Engineer: The target is riboflavin kinase from an unclassified Lachnospiraceae bacterium, possibly one domain of it. The binder is a nanobody, numbered sequentially rather than by an antibody scheme.

Target: MTELPFKLTGTVTHGRSAGRTIDMPTANIVPAEDVGALSLGVYYSTVTVDGTVYRAITNLGRRPTIDDGNFVNAESFIYDFEGDLYGKEIVVTLLEFRRPERKFESFEALSKVMHEDLEAGRKYSL

Starting binder: QVQLQESGGGLVQPGGSLRLSCAASGTFFGLLSMGWYRQAPGKERELVASISLLGGIDYAESVEGRFTISRDNVKNTLYLQMNSLKPEDTAMYYCRDESEGSWGQGTQVTVSS

Backbone model:
Amino acid sequence: MTELPFKLTGTVTHGRSAGRTIDMPTANIVPAEDVGALSLGVYYSTVTVDGTVYRAITNLGRRPTIDDGNFVNAESFIYDFEGDLYGKEIVVTLLEFRRPERKFESFEALSKVMHEDLEAGRKYSL
Amino acid sequence: QVQLQESGGGLVQPGGSLRLSCAASGTFFGLLSMGWYRQAPGKERELVASISLLGGIDYAESVEGRFTISRDNVKNTLYLQMNSLKPEDTAMYYCRDESEGSWGQGTQVTVSS
């Protein structure tokens, strides 16, 4: 069991919208660090961008590659951030494990649980 | 396990439009990140567009401004609106669940005079 807080470093590869304003910016990184001892799932977190620390909720999950490999991706949903994160180097600090990844029966069921995660993250005391 | 079924492909003239649909059923895992990929003859499968749960969207440079990805959570359906189609868009188009790596069977898009 890896101790928390745990810092993940990476360059943002996703979170860009096609000319539309999104409700909550997201940032995807492939962590530079060895994350093999971390539980996969949803964490209370912060994201540091250009020296500024923002509150976040981060999902640490395994994603398959097209060529039958896989990798661990950290997708962070960042509170109170405006702007484009694509291509920026960020630090995601995992503070506390909230829940493992789950199976869902519909897009709606998954969306409901994620909105609950977002509300909990907003209330999280730093 | 998620099952994915694409539809909406066909033959269209350059400059035309098509709307692809991907019906999803079964059990979903993770963050509901989904994407459209395409594979032209003799080429590797490439990402066309992706969408995350909260609406984070990414496009390949070659389609940005012409294609629009969207998702209907009530219908469990992913869409790709393709406008201003070019012959180089000719390919088999696949829907993918990015969380578990499941693929649909594909739908053919052919852009030809």

Where is the site?

Analyst: It spans target strands around N59 and E75, the loop from E101 to S106, and a helix including F107 and M114. All structures and binding outcomes here are computed, not measured. Each variant builds on the baseline, the best design so far, and its edits carry forward only if it becomes the new baseline.

Engineer: What happens to binding with L31G and D58Y?

Analyst: It probably deteriorates. In CDR1, L31 packs against target N59, E75 and F77, which glycine cannot replicate. Y58 in CDR2 gains packing on target H14 and A18, apparently without compensating.

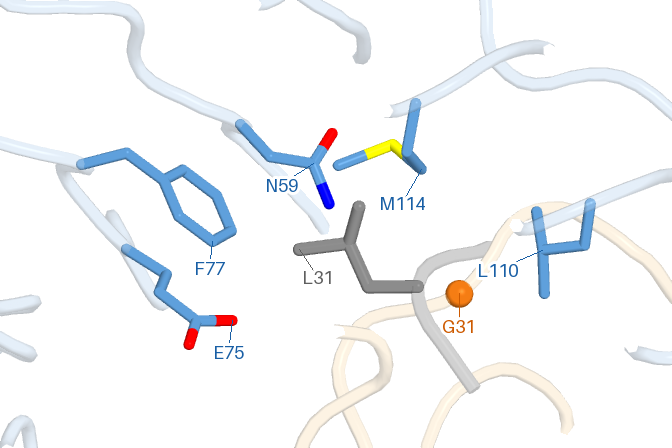
L31G near target N59, E75 and F77, with the old side chain gray, the new one orange and target residues blue. These views use one predicted model apiece and draw its polar contacts as dashes; the text goes by what most predictions agree on, which may be fewer bonds.

Engineer: Verdict on L54I with I57L?

Analyst: Predicted neutral. Both CDR2 swaps preserve size and hydrophobicity. I54 keeps target F77 and L118 and adds T26, though binder L31 loses some packing. Position 57 only grazes the target either way.

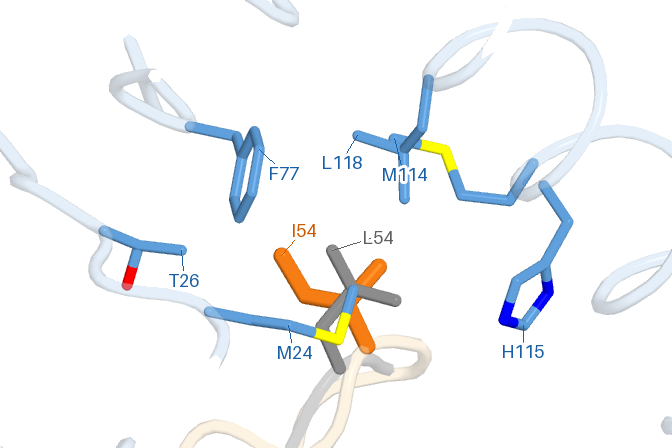
L54I near target T26, F77 and L118.

Engineer: True or false: L31E with L54F would outperform the baseline.

Analyst: True, by prediction, and it becomes the baseline. F54 extends leucine's contacts to target I57, T58, N59, E75 and M114, plausibly filling a largely hydrophobic pocket better, and its backbone hydrogen-bonds to E75. E31 trades packing for a hydrogen bond to target N59 and a salt bridge with R63, though near the like-charged E75. Either edit could be responsible.

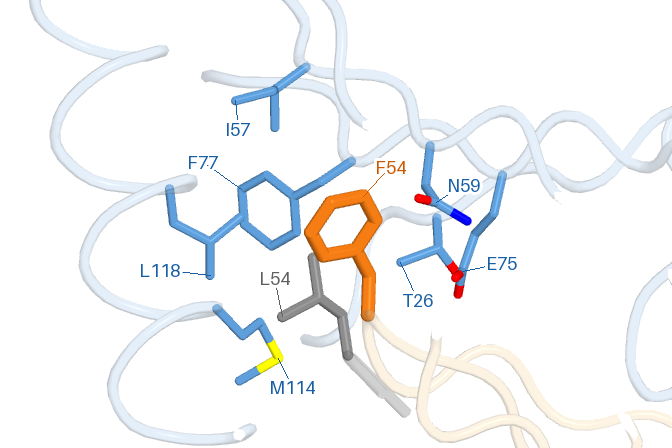
L54F near target I57, F77, M114 and L118, with the old binder laid onto the new pose.

Engineer: How does binding respond to F54E and R96T?

Analyst: It probably deteriorates sharply, and no reliable binding arrangement emerges. Glutamate would put charge into the pocket beside target E75. Threonine in CDR3 is probably too short for R96's hydrogen bonds to the backbone of target P64 and T65.

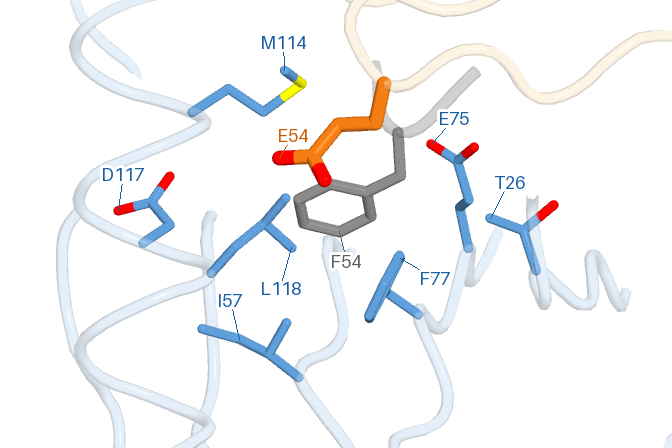
F54E near target E75, F77 and M114, with the variant laid onto the earlier pose.

Engineer: Your verdict on F28I with R96K?

Analyst: Predicted detrimental. I28 in CDR1 keeps the backbone hydrogen bond to target F104 but loses the ring's packing on F104 and E105. K96 drops arginine's hydrogen bonds, and binder E31 loses its salt bridge.

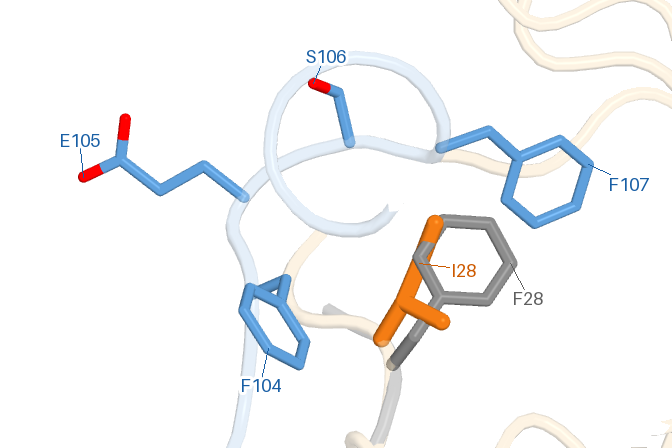
F28I beside target F104 through F107.

Engineer: True or false: F29Y with I57K would beat the baseline.

Analyst: False, a tie is predicted. Y29 still packs on target R102 and K103, losing only E101, while K57 stays peripheral.

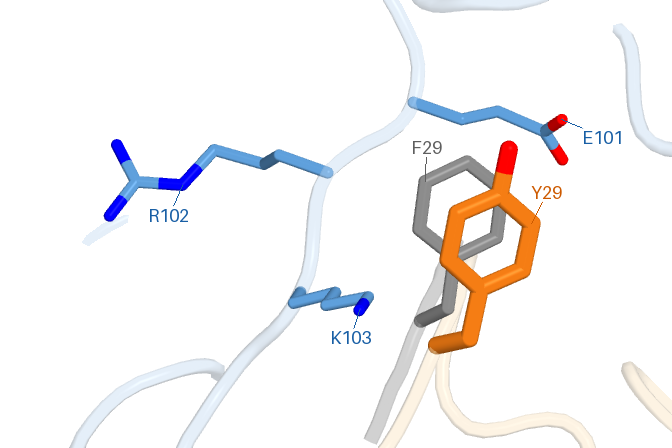
F29Y beside target E101, R102 and K103.

Engineer: What do S52D and G56E do to binding?

Analyst: It probably weakens greatly. Binder S52 and the G56 backbone both hydrogen-bond to target E75. Those bonds vanish, D52 sits near that acid, E56 rests on target R20, and the pose shifts. Charge repulsion is a likely contributor.

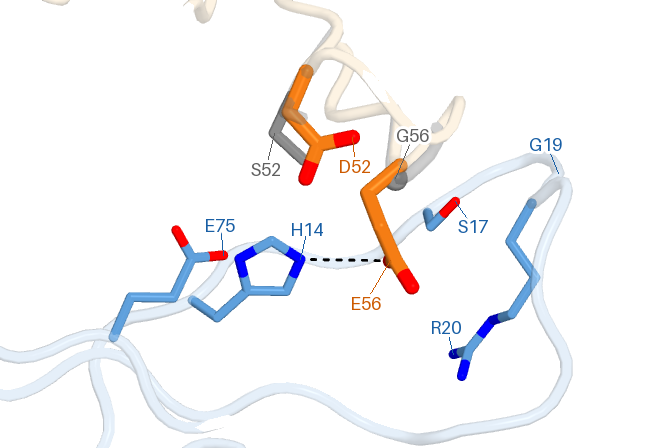
G56E and S52D near target R20 and E75, with the old binder laid onto the new pose.

Engineer: Verdict on T27S with S33R?

Analyst: Detrimental, as modelled. S27 loses threonine's packing on target K103. R33 gains a salt bridge with target E75 but approaches the positive R63, and binder L53 loses its backbone bond to E75. The new charge pair may not repay those costs.

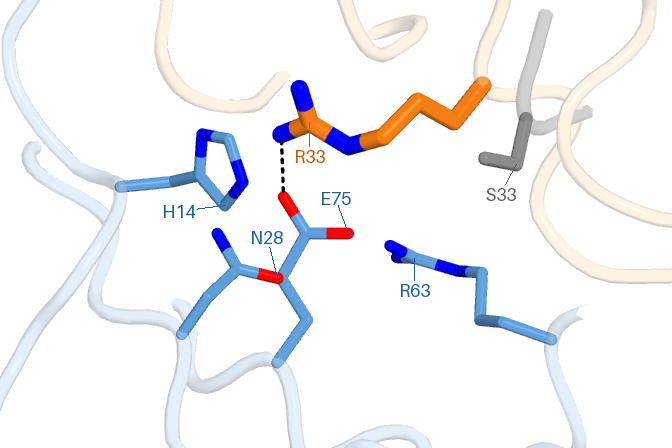
S33R near target R63 and E75.

Engineer: True or false: G26R with F28L would come out ahead.

Analyst: False, it is predicted to fall far behind. R26 finds no lasting partner. L28 retains only target E105, while binder F29 takes over the F104 backbone bond and packing on S106 and F107. CDR1 appears to slip out of register.

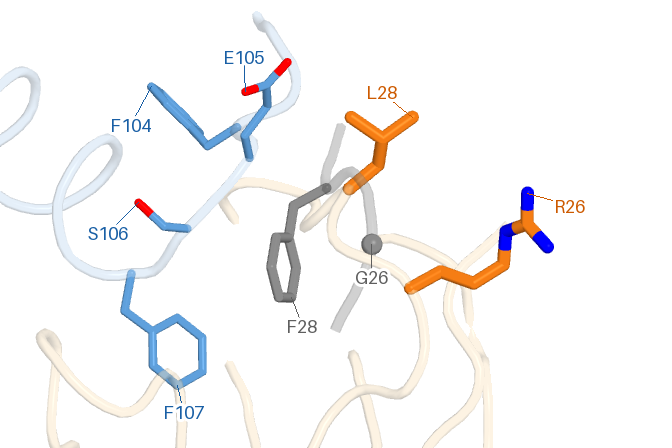
F28L and G26R near target F104 through F107.

Engineer: What happens with G26I and L53W?

Analyst: Binding probably deteriorates. W53 keeps leucine's contacts and adds target R99, while I26, like glycine, only brushes the target. Binder F28 loses its backbone bond to target F104, so added bulk may disturb CDR1.

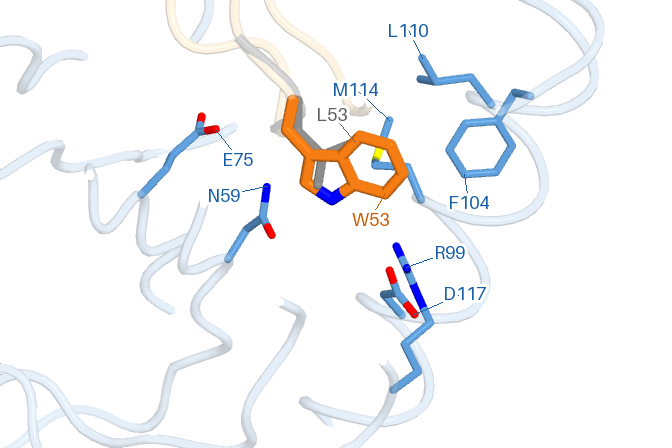
L53W near target R99, L110 and M114.

Engineer: And the verdict on L32S with L53Y?

Analyst: Predicted beneficial, making it the new baseline. Y53 keeps packing on target L110 and M114 and adds hydrogen bonds to R99, D117 and the M114 backbone. A ring tipped with a hydroxyl seems to suit this mixed surface. S32 gives up leucine's packing on target F107 and L110, so tyrosine is the likelier contributor, though neither edit is tested alone.

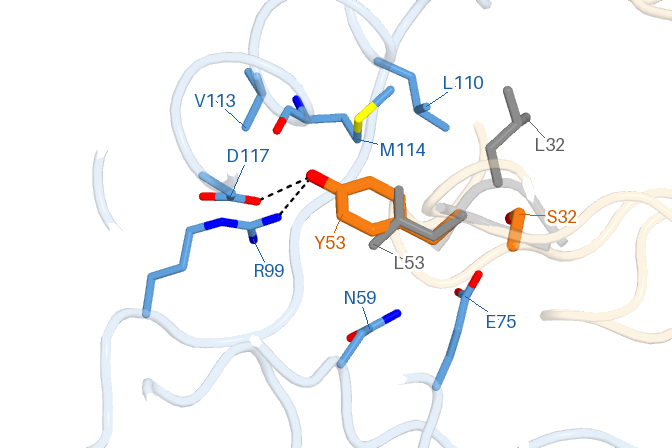
L53Y and L32S near target R99, L110, M114 and D117.

Engineer: True or false: F29S with I57K would outperform that baseline.

Analyst: False, they are expected to tie. S29 loses the ring's packing on target K103, and K57 makes no stable contact. Neither side chain seems essential.

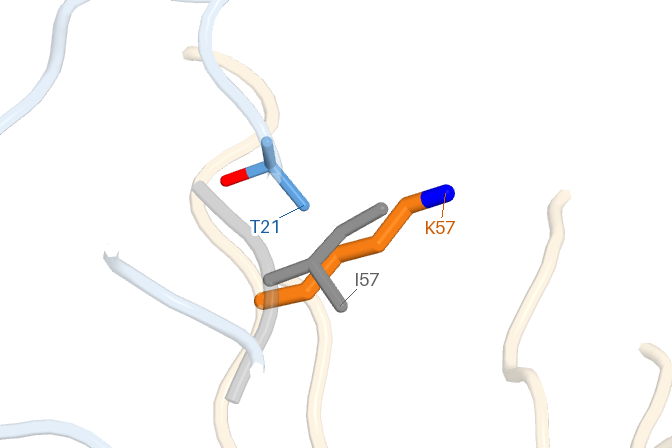
I57K near target T21.

Engineer: What becomes of binding with S52A and S99G?

Analyst: It probably stays level. A52 loses the hydrogen bond to target E75, and G99 in CDR3 removes only glancing contacts. That bond looks dispensable, although a new salt bridge from binder E100 to target K103 may compensate.

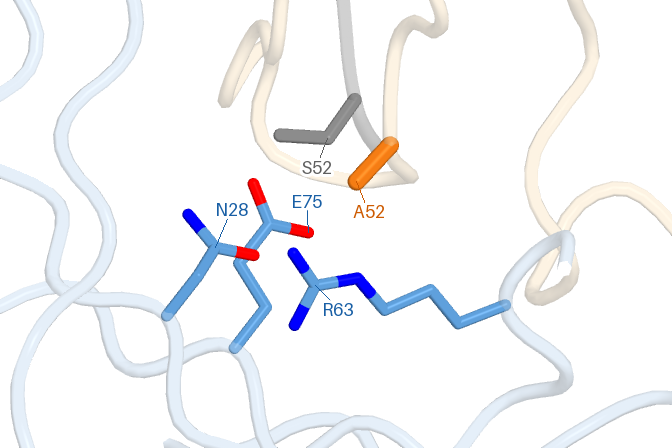
S52A near target N28, R63 and E75.

Engineer: Verdict on Y53R with D58G?

Analyst: Predicted strongly detrimental. R53 forms a salt bridge with target D117 but replaces tyrosine's hydrogen-bond network and puts positive charge near target R99, which may repel it. G58 also loses packing on target H14.

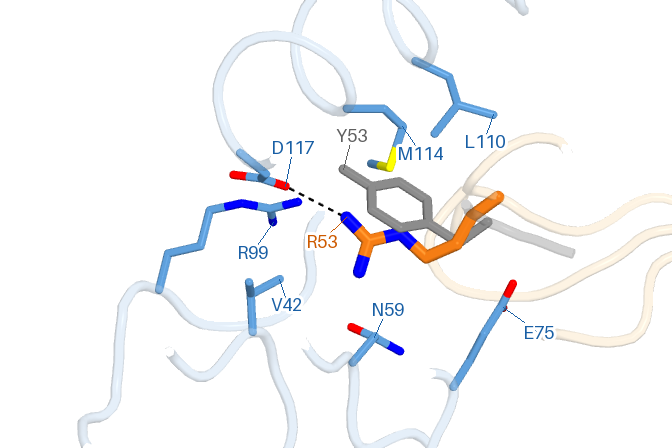
Y53R near target R99, M114 and D117.

Engineer: True or false: F54Y with D58T would do better.

Analyst: False, it is predicted to underperform. Y54 keeps every phenylalanine contact except target T58, and binder T58 adds a hydrogen bond to target H14. The contacts don't explain the decline, though burying a hydroxyl could be costly.

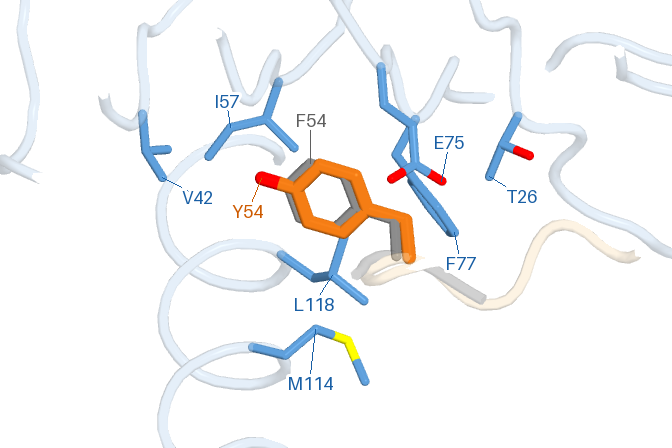
F54Y near target I57, F77, M114 and L118.

Engineer: How does binding change with G30L and G56V?

Analyst: It probably weakens. L30 packs on target F104 and L110 but loses glycine's backbone bond to R102. V56 gains packing on target T26, while binder F54 loses its backbone bond to E75. The glycines may permit loop shapes that larger residues hinder.

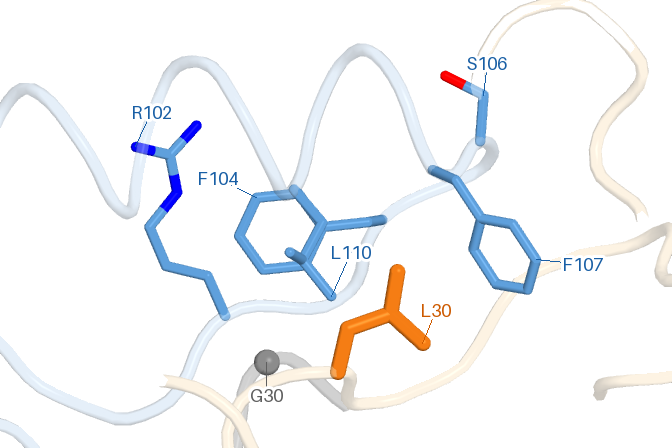
G30L near target R102, F104 and L110.

Engineer: Verdict on F29L with F54L?

Analyst: Predicted strongly detrimental, with no trustworthy pose. Both edits remove rings, one against target K103 and one in the pocket. Position 29 tolerates serine, which points to 54, yet the starting design docks with L54, so context probably matters.

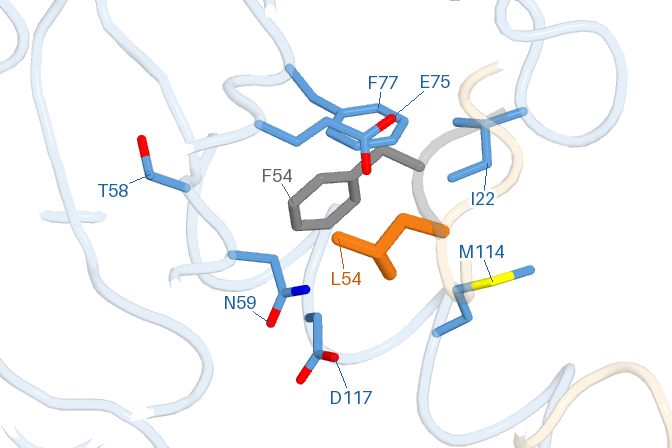
F54L near target E75, F77 and M114.

Engineer: True or false: F54N with R96Q would surpass the baseline.

Analyst: False, it is expected to do far worse, without a dependable pose. Small, polar asparagine likely suits the pocket poorly, and glutamine may miss R96's bond to the target T65 backbone.

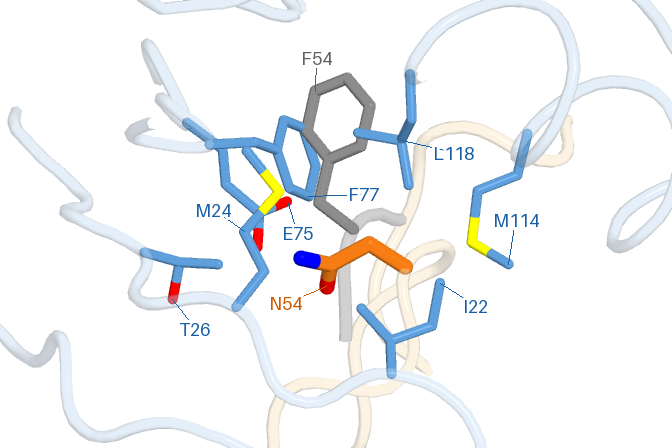
F54N near target F77, M114 and L118.

Engineer: What happens to binding with Y53K and G56L?

Analyst: It probably deteriorates. K53 hydrogen-bonds to target N59 but loses tyrosine's bonds and, like arginine, brings positive charge near target R99. L56 reaches target H14, while binder F54 loses packing on target T58 and N59.

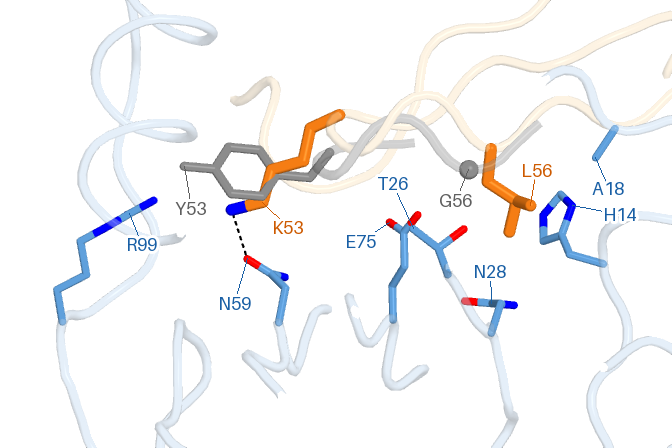
Y53K and G56L near target H14, N59 and R99.

Engineer: Which design is best overall?

Analyst: The one carrying L31E, L32S, L53Y and L54F. It has a confidently modelled interface and is predicted to bind far better than the start.

Final binder: QVQLQESGGGLVQPGGSLRLSCAASGTFFGESSMGWYRQAPGKERELVASISYFGGIDYAESVEGRFTISRDNVKNTLYLQMNSLKPEDTAMYYCRDESEGSWGQGTQVTVSS

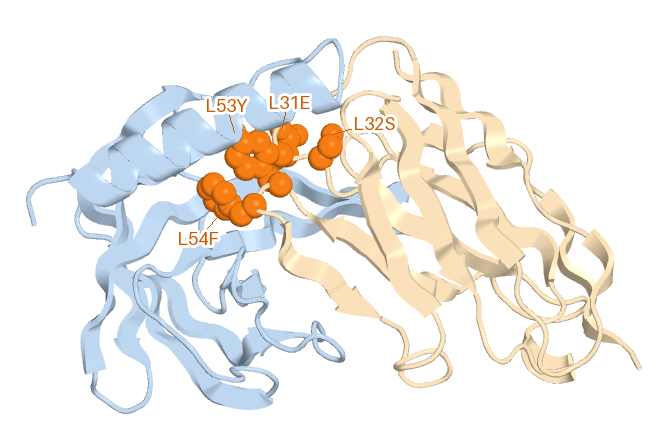
The final complex, with the target pale blue, the binder pale orange and side chains changed from the start as orange spheres.

Engineer: What does this target want from a binder?

Analyst: With the caveat that edits come in pairs, the predictions favor two aromatic anchors in CDR2: F54 in the pocket lined by target I57, F77, M114 and L118, and Y53 packing on the helix while hydrogen-bonding to target R99 and D117. They also favor keeping F28 and G30 for backbone pairing with the target loop, glycine at 26 and 56, and R96 to reach the target T65 backbone. Binder positions 29 and 57 look permissive, and 52 accepts alanine.

They disfavor smaller or more polar residues at 54, positive charge or tryptophan at 53, aliphatic replacements at 28, and acids at 52 and 56 near target E75. A new salt bridge alone does not assure better predicted binding, especially with a like charge nearby.